# Substitutions in a minibinder against a Pseudomonas DUF7668 protein

The target is a DUF7668 domain-containing protein from Pseudomonas.

Target sequence: MHVEHKLITKKLHDITDLLASADYESLSNMCNGVRLNTEEIEHAIEEYGETLIPVPWSELTSAIIVEIINSIPKAWSVTCPLWSKAEGKSDLTLELTIIATPSGELTVELDNIHVL

Starting binder sequence: SIEETLEYIYTQHMNMLEELEEKVRRRRKKEGGEGVEEELEEVRERVYERMFRMMYKYLYGELNRILQ

Folding the sequences together gives this model.
Amino acid sequence: MHVEHKLITKKLHDITDLLASADYESLSNMCNGVRLNTEEIEHAIEEYGETLIPVPWSELTSAIIVEIINSIPKAWSVTCPLWSKAEGKSDLTLELTIIATPSGELTVELDNIHVL
Amino acid sequence: SIEETLEYIYTQHMNMLEELEEKVRRRRKKEGGEGVEEELEEVRERVYERMFRMMYKYLYGELNRILQ
């Protein structure tokens, strides 16, 4: 439980850093692309109009992380506010599904990015 | 337990909503206060929708098992 939560938080931090640096190639390699592909994410961020910055480690504890009941493989639903240069913590929100592979490695589906 | 998880989802989204509402009130006050209640209602609706979607996703497999 605690190990999985730390691994999930680490993955979330990496994803938010890639979004802030606009490194969509690395993001694409990390994600399954089942829901939103990285081009769709890039367009949503550009339409939002604010420059993203890294999410502080201390703020990742405020992400909402829920293990999906009885999922096979194990999966978690995640809601994480993104940060912008202009506002800090913003109303632009990242939604993900994180999935444990049989090897124990975590994979990611980018479910949505939108204003709350 | 399922109940504890649903309470967690509810509480976390209500905390998020409170923060978002505070930001809206502060910004609208700087702009003369017009339209604050309409924007608050829009934010509430979006947060509630997100919260219920997460609850549904959390329960999806269990609901299918029960309904068999």

All structures and binding changes here are computed rather than measured, reflecting how a structure prediction model rates each mutant's interface.

## V43I

Binder V43, in helix 2, only grazes target L116. The predicted interface for V43I is likely worse than that of the starting design, which remains the current lead. Isoleucine engages L116 no better, and binder R50 trades its hydrogen bond to target T79 for packing against T93 and L116. The contacts offer no clear cause.

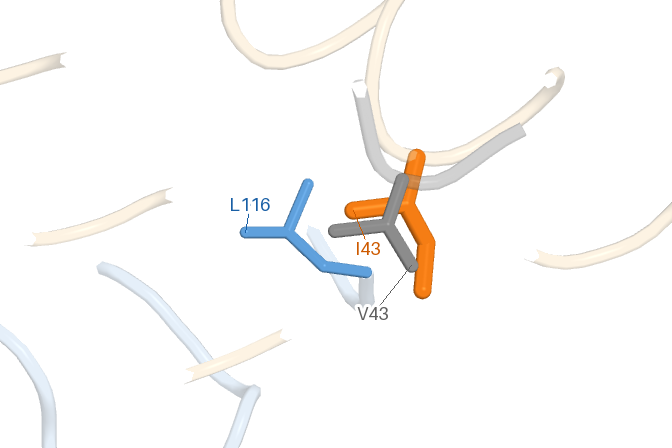
V43I beside target L116, with the old side chain in gray, the new one in orange and the target in blue. Throughout, dashed lines are the polar contacts of just the one model drawn; the text counts only contacts that most of the models share.

## L20F

Binder L20, in helix 1, rests against target D91 and L116. On this prediction, L20F would make binding essentially no different. The ring keeps both partners and adds target S90, suggesting room for a larger hydrophobic group but little reward for it.

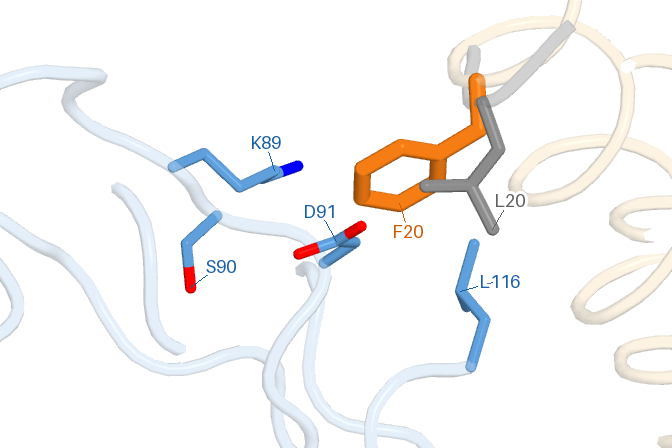
L20F with target K89, S90, D91 and L116.

## T5V, H13L, R50N and Y58K

Binder T5 skims target V66, and H13 lies against target I64. Binder R50 bonds to target T79 and E95, while Y58 covers target V66, I68 and I69. The computed outcome, relative to the current lead, is a large loss. No reliable binding pose emerges. Replacing an aromatic ring with a charge over hydrophobic residues may contribute, but no substitution is isolated.

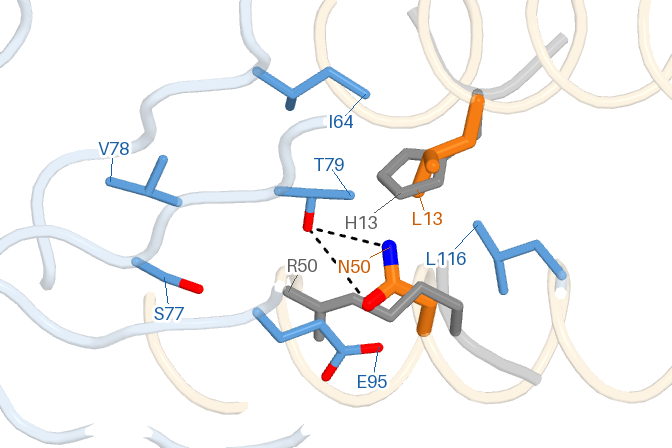
R50N and H13L with target I64, S77, V78, T79, E95 and L116.

## M16D

Binder M16, in helix 1, contacts target I64 and T79. The modelled interface for M16D is likely on a par with the current lead's. Aspartate hardly reaches I64, while binder R53 gains a hydrogen bond to target H114. Adjustments elsewhere may offset the lost packing, and the lead keeps methionine.

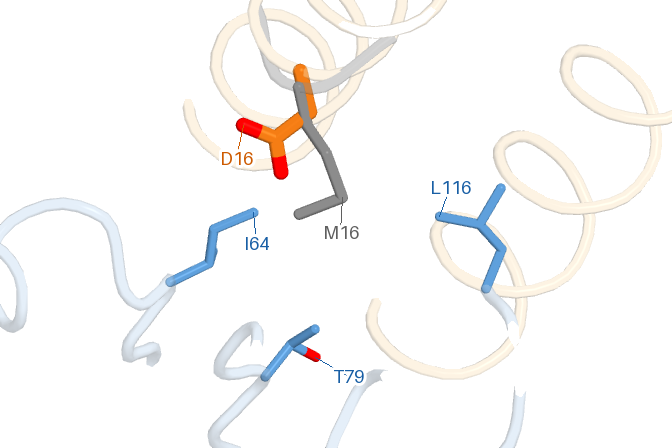
M16D with target I64, T79 and L116.

## H13D

Binder H13, in helix 1, sits against target I64. H13D is predicted to weaken binding. Aspartate makes only marginal contact with I64, and binder M54 also loses its hold on that residue. A short, charged side chain probably makes a poor cover for this hydrophobic spot.

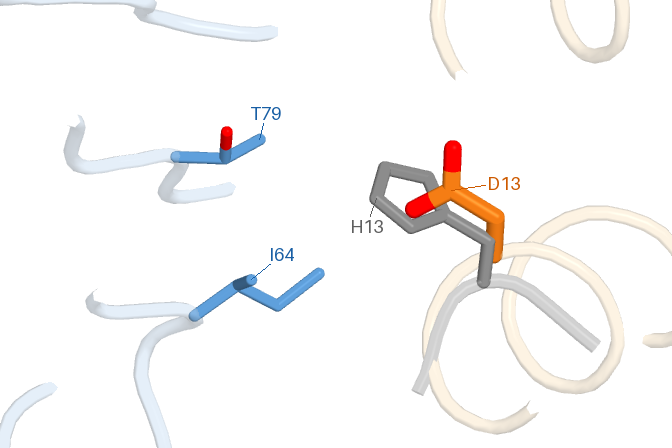
H13D with target I64 and T79.

## L59Y

Binder L59, late in helix 2, brushes target I69. Against the current lead, the expected result of L59Y is a loss. Tyrosine finds no stable partner, and the backbone hydrogen bond between binder Y58 and target I69 disappears. The bulkier ring may nudge the neighboring backbone out of position.

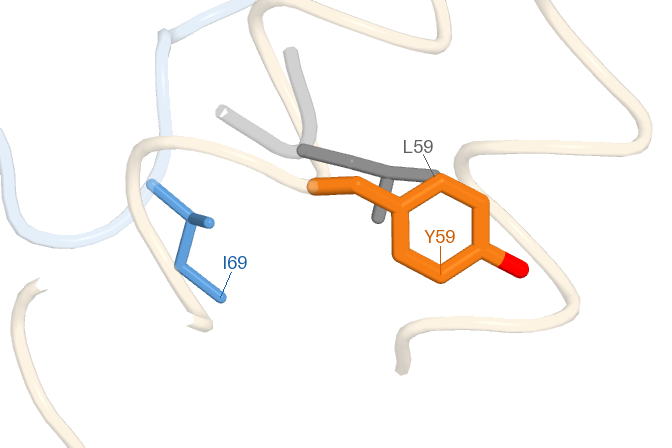
L59Y with target I69.

## M16G and K23A

In helix 1, binder M16 touches target I64 and T79, and K23 hydrogen-bonds to the backbone of target K89. The pair's predicted interface is likely worse than the current lead's. Its placement is too uncertain to read contacts from. Both substitutions remove side-chain surface, and glycine may also loosen the helix, but their shares cannot be separated.

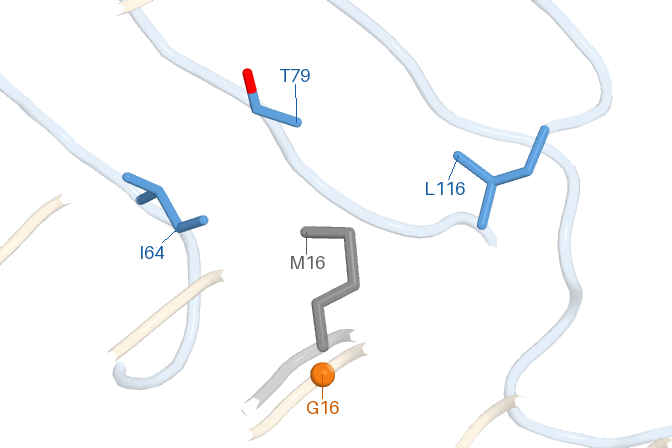
M16G with target I64, T79 and L116.

## R50Y and L59I

In helix 2, binder R50 forms a hydrogen bond with target T79 and a salt bridge with target E95, while L59 just reaches target I69. On this prediction, the pair would make binding weaker. Tyrosine lies against target H114 and L116 instead, and isoleucine remains peripheral. Leaving E95 without a polar partner at binder position 50 is one possible cost.

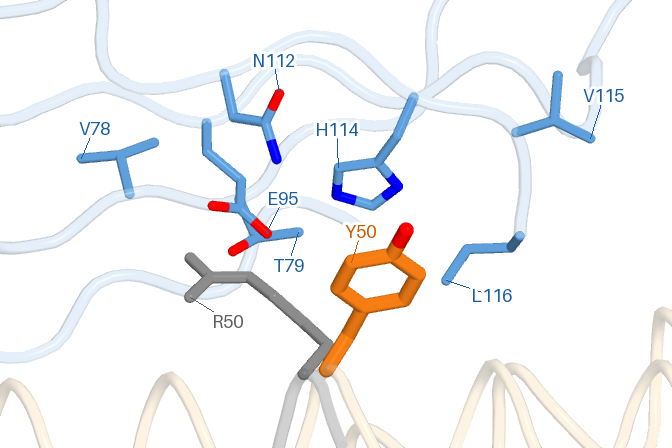
R50Y with target T79, E95, H114 and L116 among the surrounding residues.

## R50S

Binder R50, the partner of target T79 and E95, now changes alone. The computed outcome for R50S, compared with the current lead, is a large gain. Serine hydrogen-bonds to E95, binder M54 now reaches target T79, and binder K57 adds packing and a hydrogen bond with target S77. A small polar residue probably lets helix 2 settle against the target's strands while still satisfying E95. This mutant becomes the current lead.

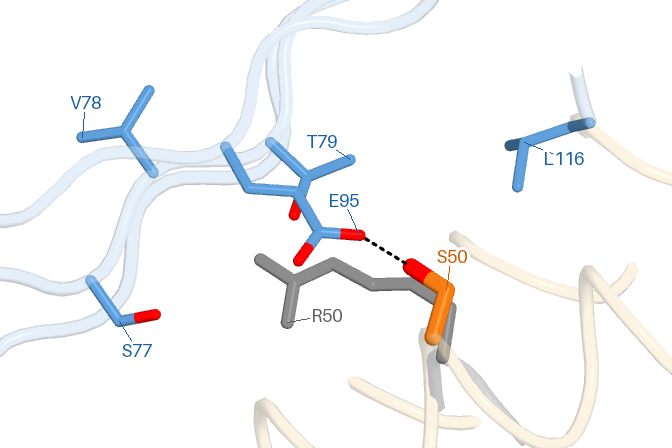
R50S with target S77, V78, T79, E95 and L116.

## K23L and L63V

Binder K23 donates a hydrogen bond to the backbone of target K89, and binder loop residue L63 has no lasting target contact. The modelled interface for the pair is likely better than the current lead's. L23 nestles against target S90 and D91, while V63 stays unengaged. New salt bridges join binder R27 to target E87 and D91, and binder R65 to target E109. Leucine may seat helix 1 better on the acidic target loop, though neither substitution is tested alone. Both carry forward.

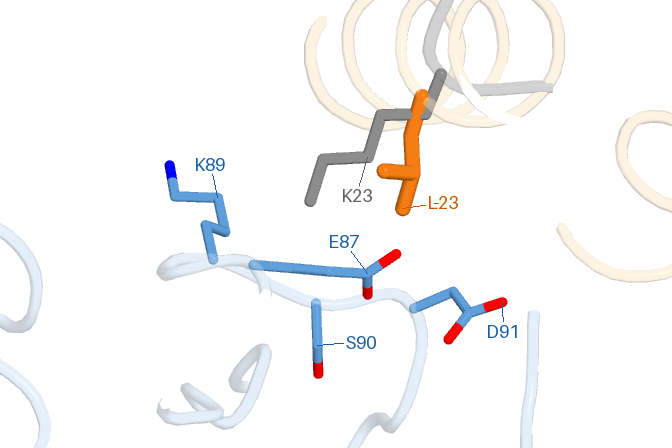
K23L with target E87, K89, S90 and D91.

## R46M and R65Q

Binder R46, in helix 2, hydrogen-bonds to the backbone of target V115 and L116. Binder loop residue R65 pairs with target E109 but sits near the like charge of target R35. Together, the substitutions are predicted to weaken binding. Methionine retains only packing with L116, and glutamine bonds to the backbone of target I72. The lost polar interactions probably outweigh any relief from repulsion.

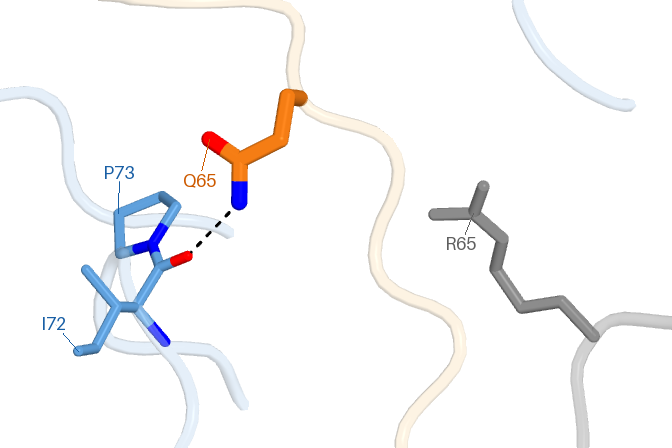
R65Q with target I72 and P73, the old binder overlaid on the new pose.

## I2F, V47R, R53A and K57Y

Binder I2 contacts target I69, V47 grazes target L116, and R53 pairs with target E95. Binder K57 engages target I68, S77, T97 and D111. With the current lead as reference, the predicted outcome is a heavy loss. The binder cannot be placed with confidence. Removing the salt bridges to both E95 and D111 is a plausible cause, although any of the four substitutions could contribute.

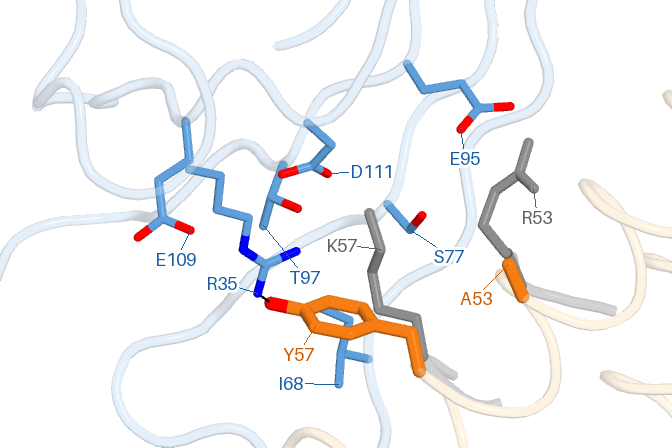
K57Y and R53A with target R35, I68, S77, E95, T97, E109 and D111.

## S50Y and K57H

Binder S50 hydrogen-bonds to target E95, while K57 bonds to target S77 and T97 and forms a salt bridge with D111. The computed interface for this pair is likely far worse than the current lead's. Y50 presses against target E95, H114 and L116 without the hydrogen bond, and H57 keeps only target I68. Renewed bulk at 50 and a shorter, mostly neutral residue at 57 may both hurt.

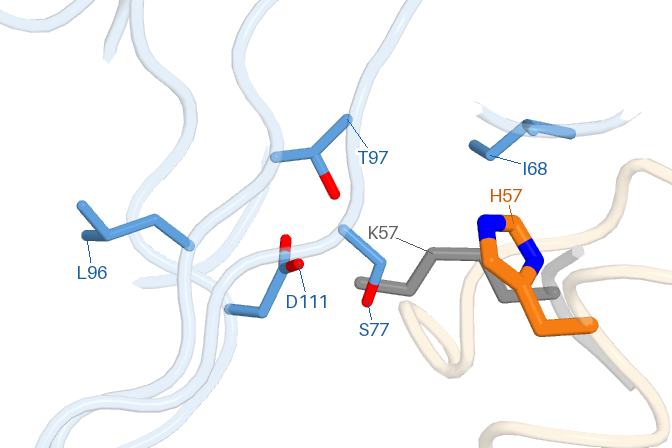
K57H with target I68, S77, L96, T97 and D111.

## Q12R

Binder Q12, in helix 1, leans on target I64. On this prediction, Q12R would leave binding about the same. Arginine keeps that contact and adds hydrogen bonds to the backbone of target T61, S62 and A63. The cost of desolvating and ordering a flexible side chain may cancel their benefit. The lead is unchanged.

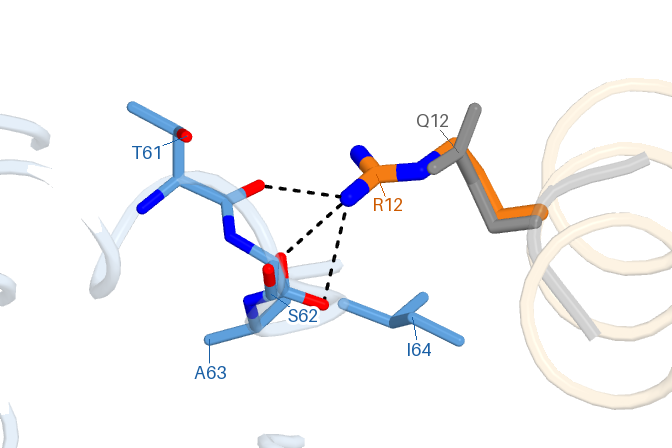
Q12R with target T61, S62, A63 and I64.

## Q12R, H13F, E49M and N64P

Binder Q12 and H13 both touch target I64, whereas binder E49 in helix 2 and N64 in the loop have no steady partners. The expected outcome against the current lead is a gain. R12 repeats its backbone bonds, F13 spans target I64 and T79, and M49 and P64 stay off the interface. Since Q12R alone is neutral, better hydrophobic cover from F13 is an attractive explanation, but cooperative or indirect effects remain possible. All four enter the lead.

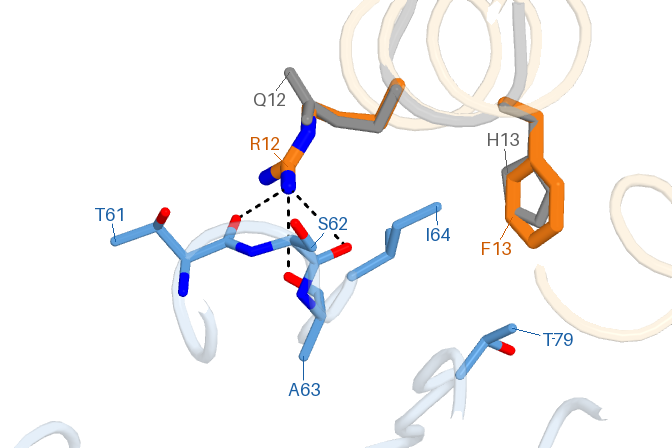
Q12R and H13F with target T61, S62, A63, I64 and T79.

## L20I, L23E, R46Y and Y58A

Binder L20 and L23 together cover target S90, D91 and L116. Binder R46 bonds to the target's C-terminal backbone, and Y58 lies across target V66, I68 and I69. This set is predicted to make binding much weaker. I20 scarcely reaches L116, E23 disengages, Y46 packs without hydrogen bonds, and A58 keeps only its backbone bond to I69. Losses at several sites probably add up, perhaps with repulsion between binder E23 and target D91.

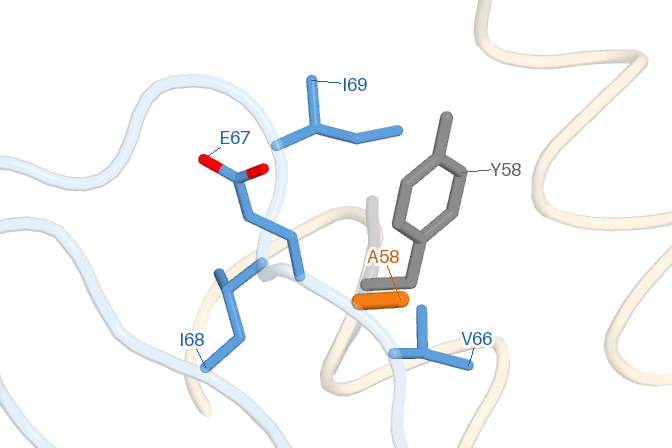
Y58A with target V66, E67, I68 and I69.

## K29A and E45R

Neither binder K29 in helix 1 nor E45 in helix 2 touches the target consistently. The pair's modelled interface is likely equal to that of the current lead, which stands. The new residues also find no partners, suggesting that charge at these sites matters little to the interface.

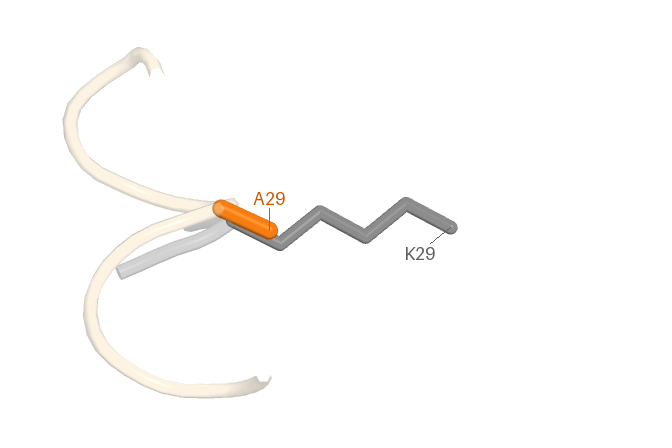
K29A, with no target residue near enough to draw.

## M49E

Binder M49 has no stable target contact, and M49E restores the starting residue. The predicted outcome, relative to the current lead, is a wash. Glutamate is likewise unengaged, and a hydrogen bond from binder Q68 to target R35 lapses without evident cost. E49M therefore probably contributes little to the earlier gain. The lead retains methionine.

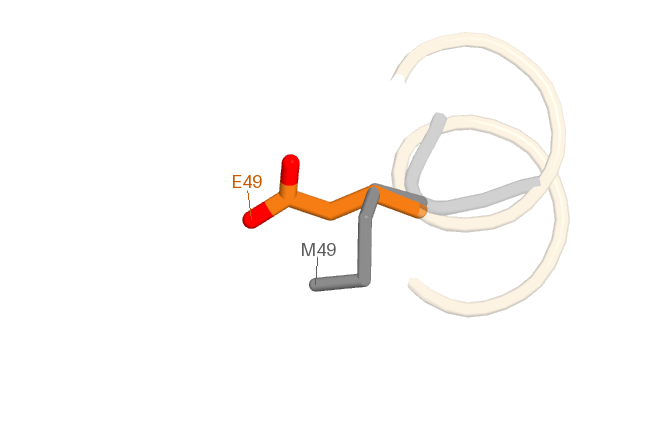
M49E, with no target residue within drawing range.

## The final design

The best design overall carries Q12R, H13F, K23L, E49M, R50S, L63V and N64P. Its interface is modelled with confidence, and its predicted binding is far better than the starting design's.

Final binder sequence: SIEETLEYIYTRFMNMLEELEELVRRRRKKEGGEGVEEELEEVRERVYMSMFRMMYKYLYGEVPRILQ

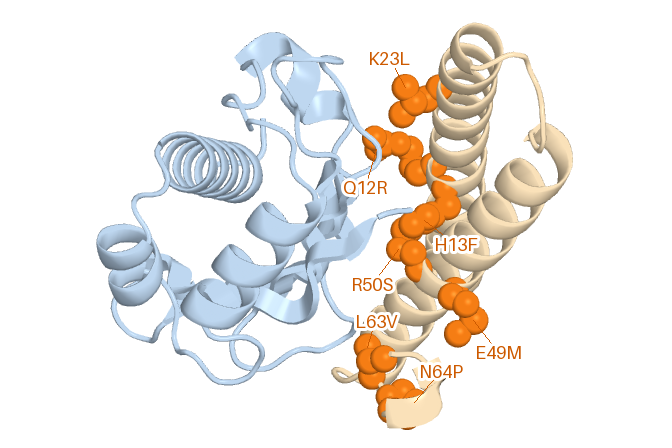
The final complex, with the target in pale blue, the binder in pale orange and side chains that differ from the start as orange spheres.

## What this target wants from a binder

The predictions favor hydrophobic cover along target I64, V66, I68 and I69, supplied by binder I2, Y8, I9, F13, M54 and Y58. Beside this strip, they favor a small polar residue at binder position 50, facing target E95; serine there is the clearest single improvement. Long, positive side chains complete helix 2, with binder R53 reaching target E95, K57 reaching target D111, and R46 bonding to the backbone of target V115 and L116. At the target loop from E87 to D91, the favored arrangement has hydrophobic residues at binder positions 20 and 23, flanked by salt bridges from binder E19 and R27.

In the binder, the predictions disfavor aspartate at 13, isoleucine at 43 and tyrosine at 59. Evidence from combined substitutions also argues, less directly, against glycine at 16, an acid at 23, tyrosine at 50, and giving up R46, K57 or the Y58 ring. Positions 29, 45 and 49 appear tolerant, and extra contacts alone, as with L20F or Q12R, do not ensure stronger predicted binding.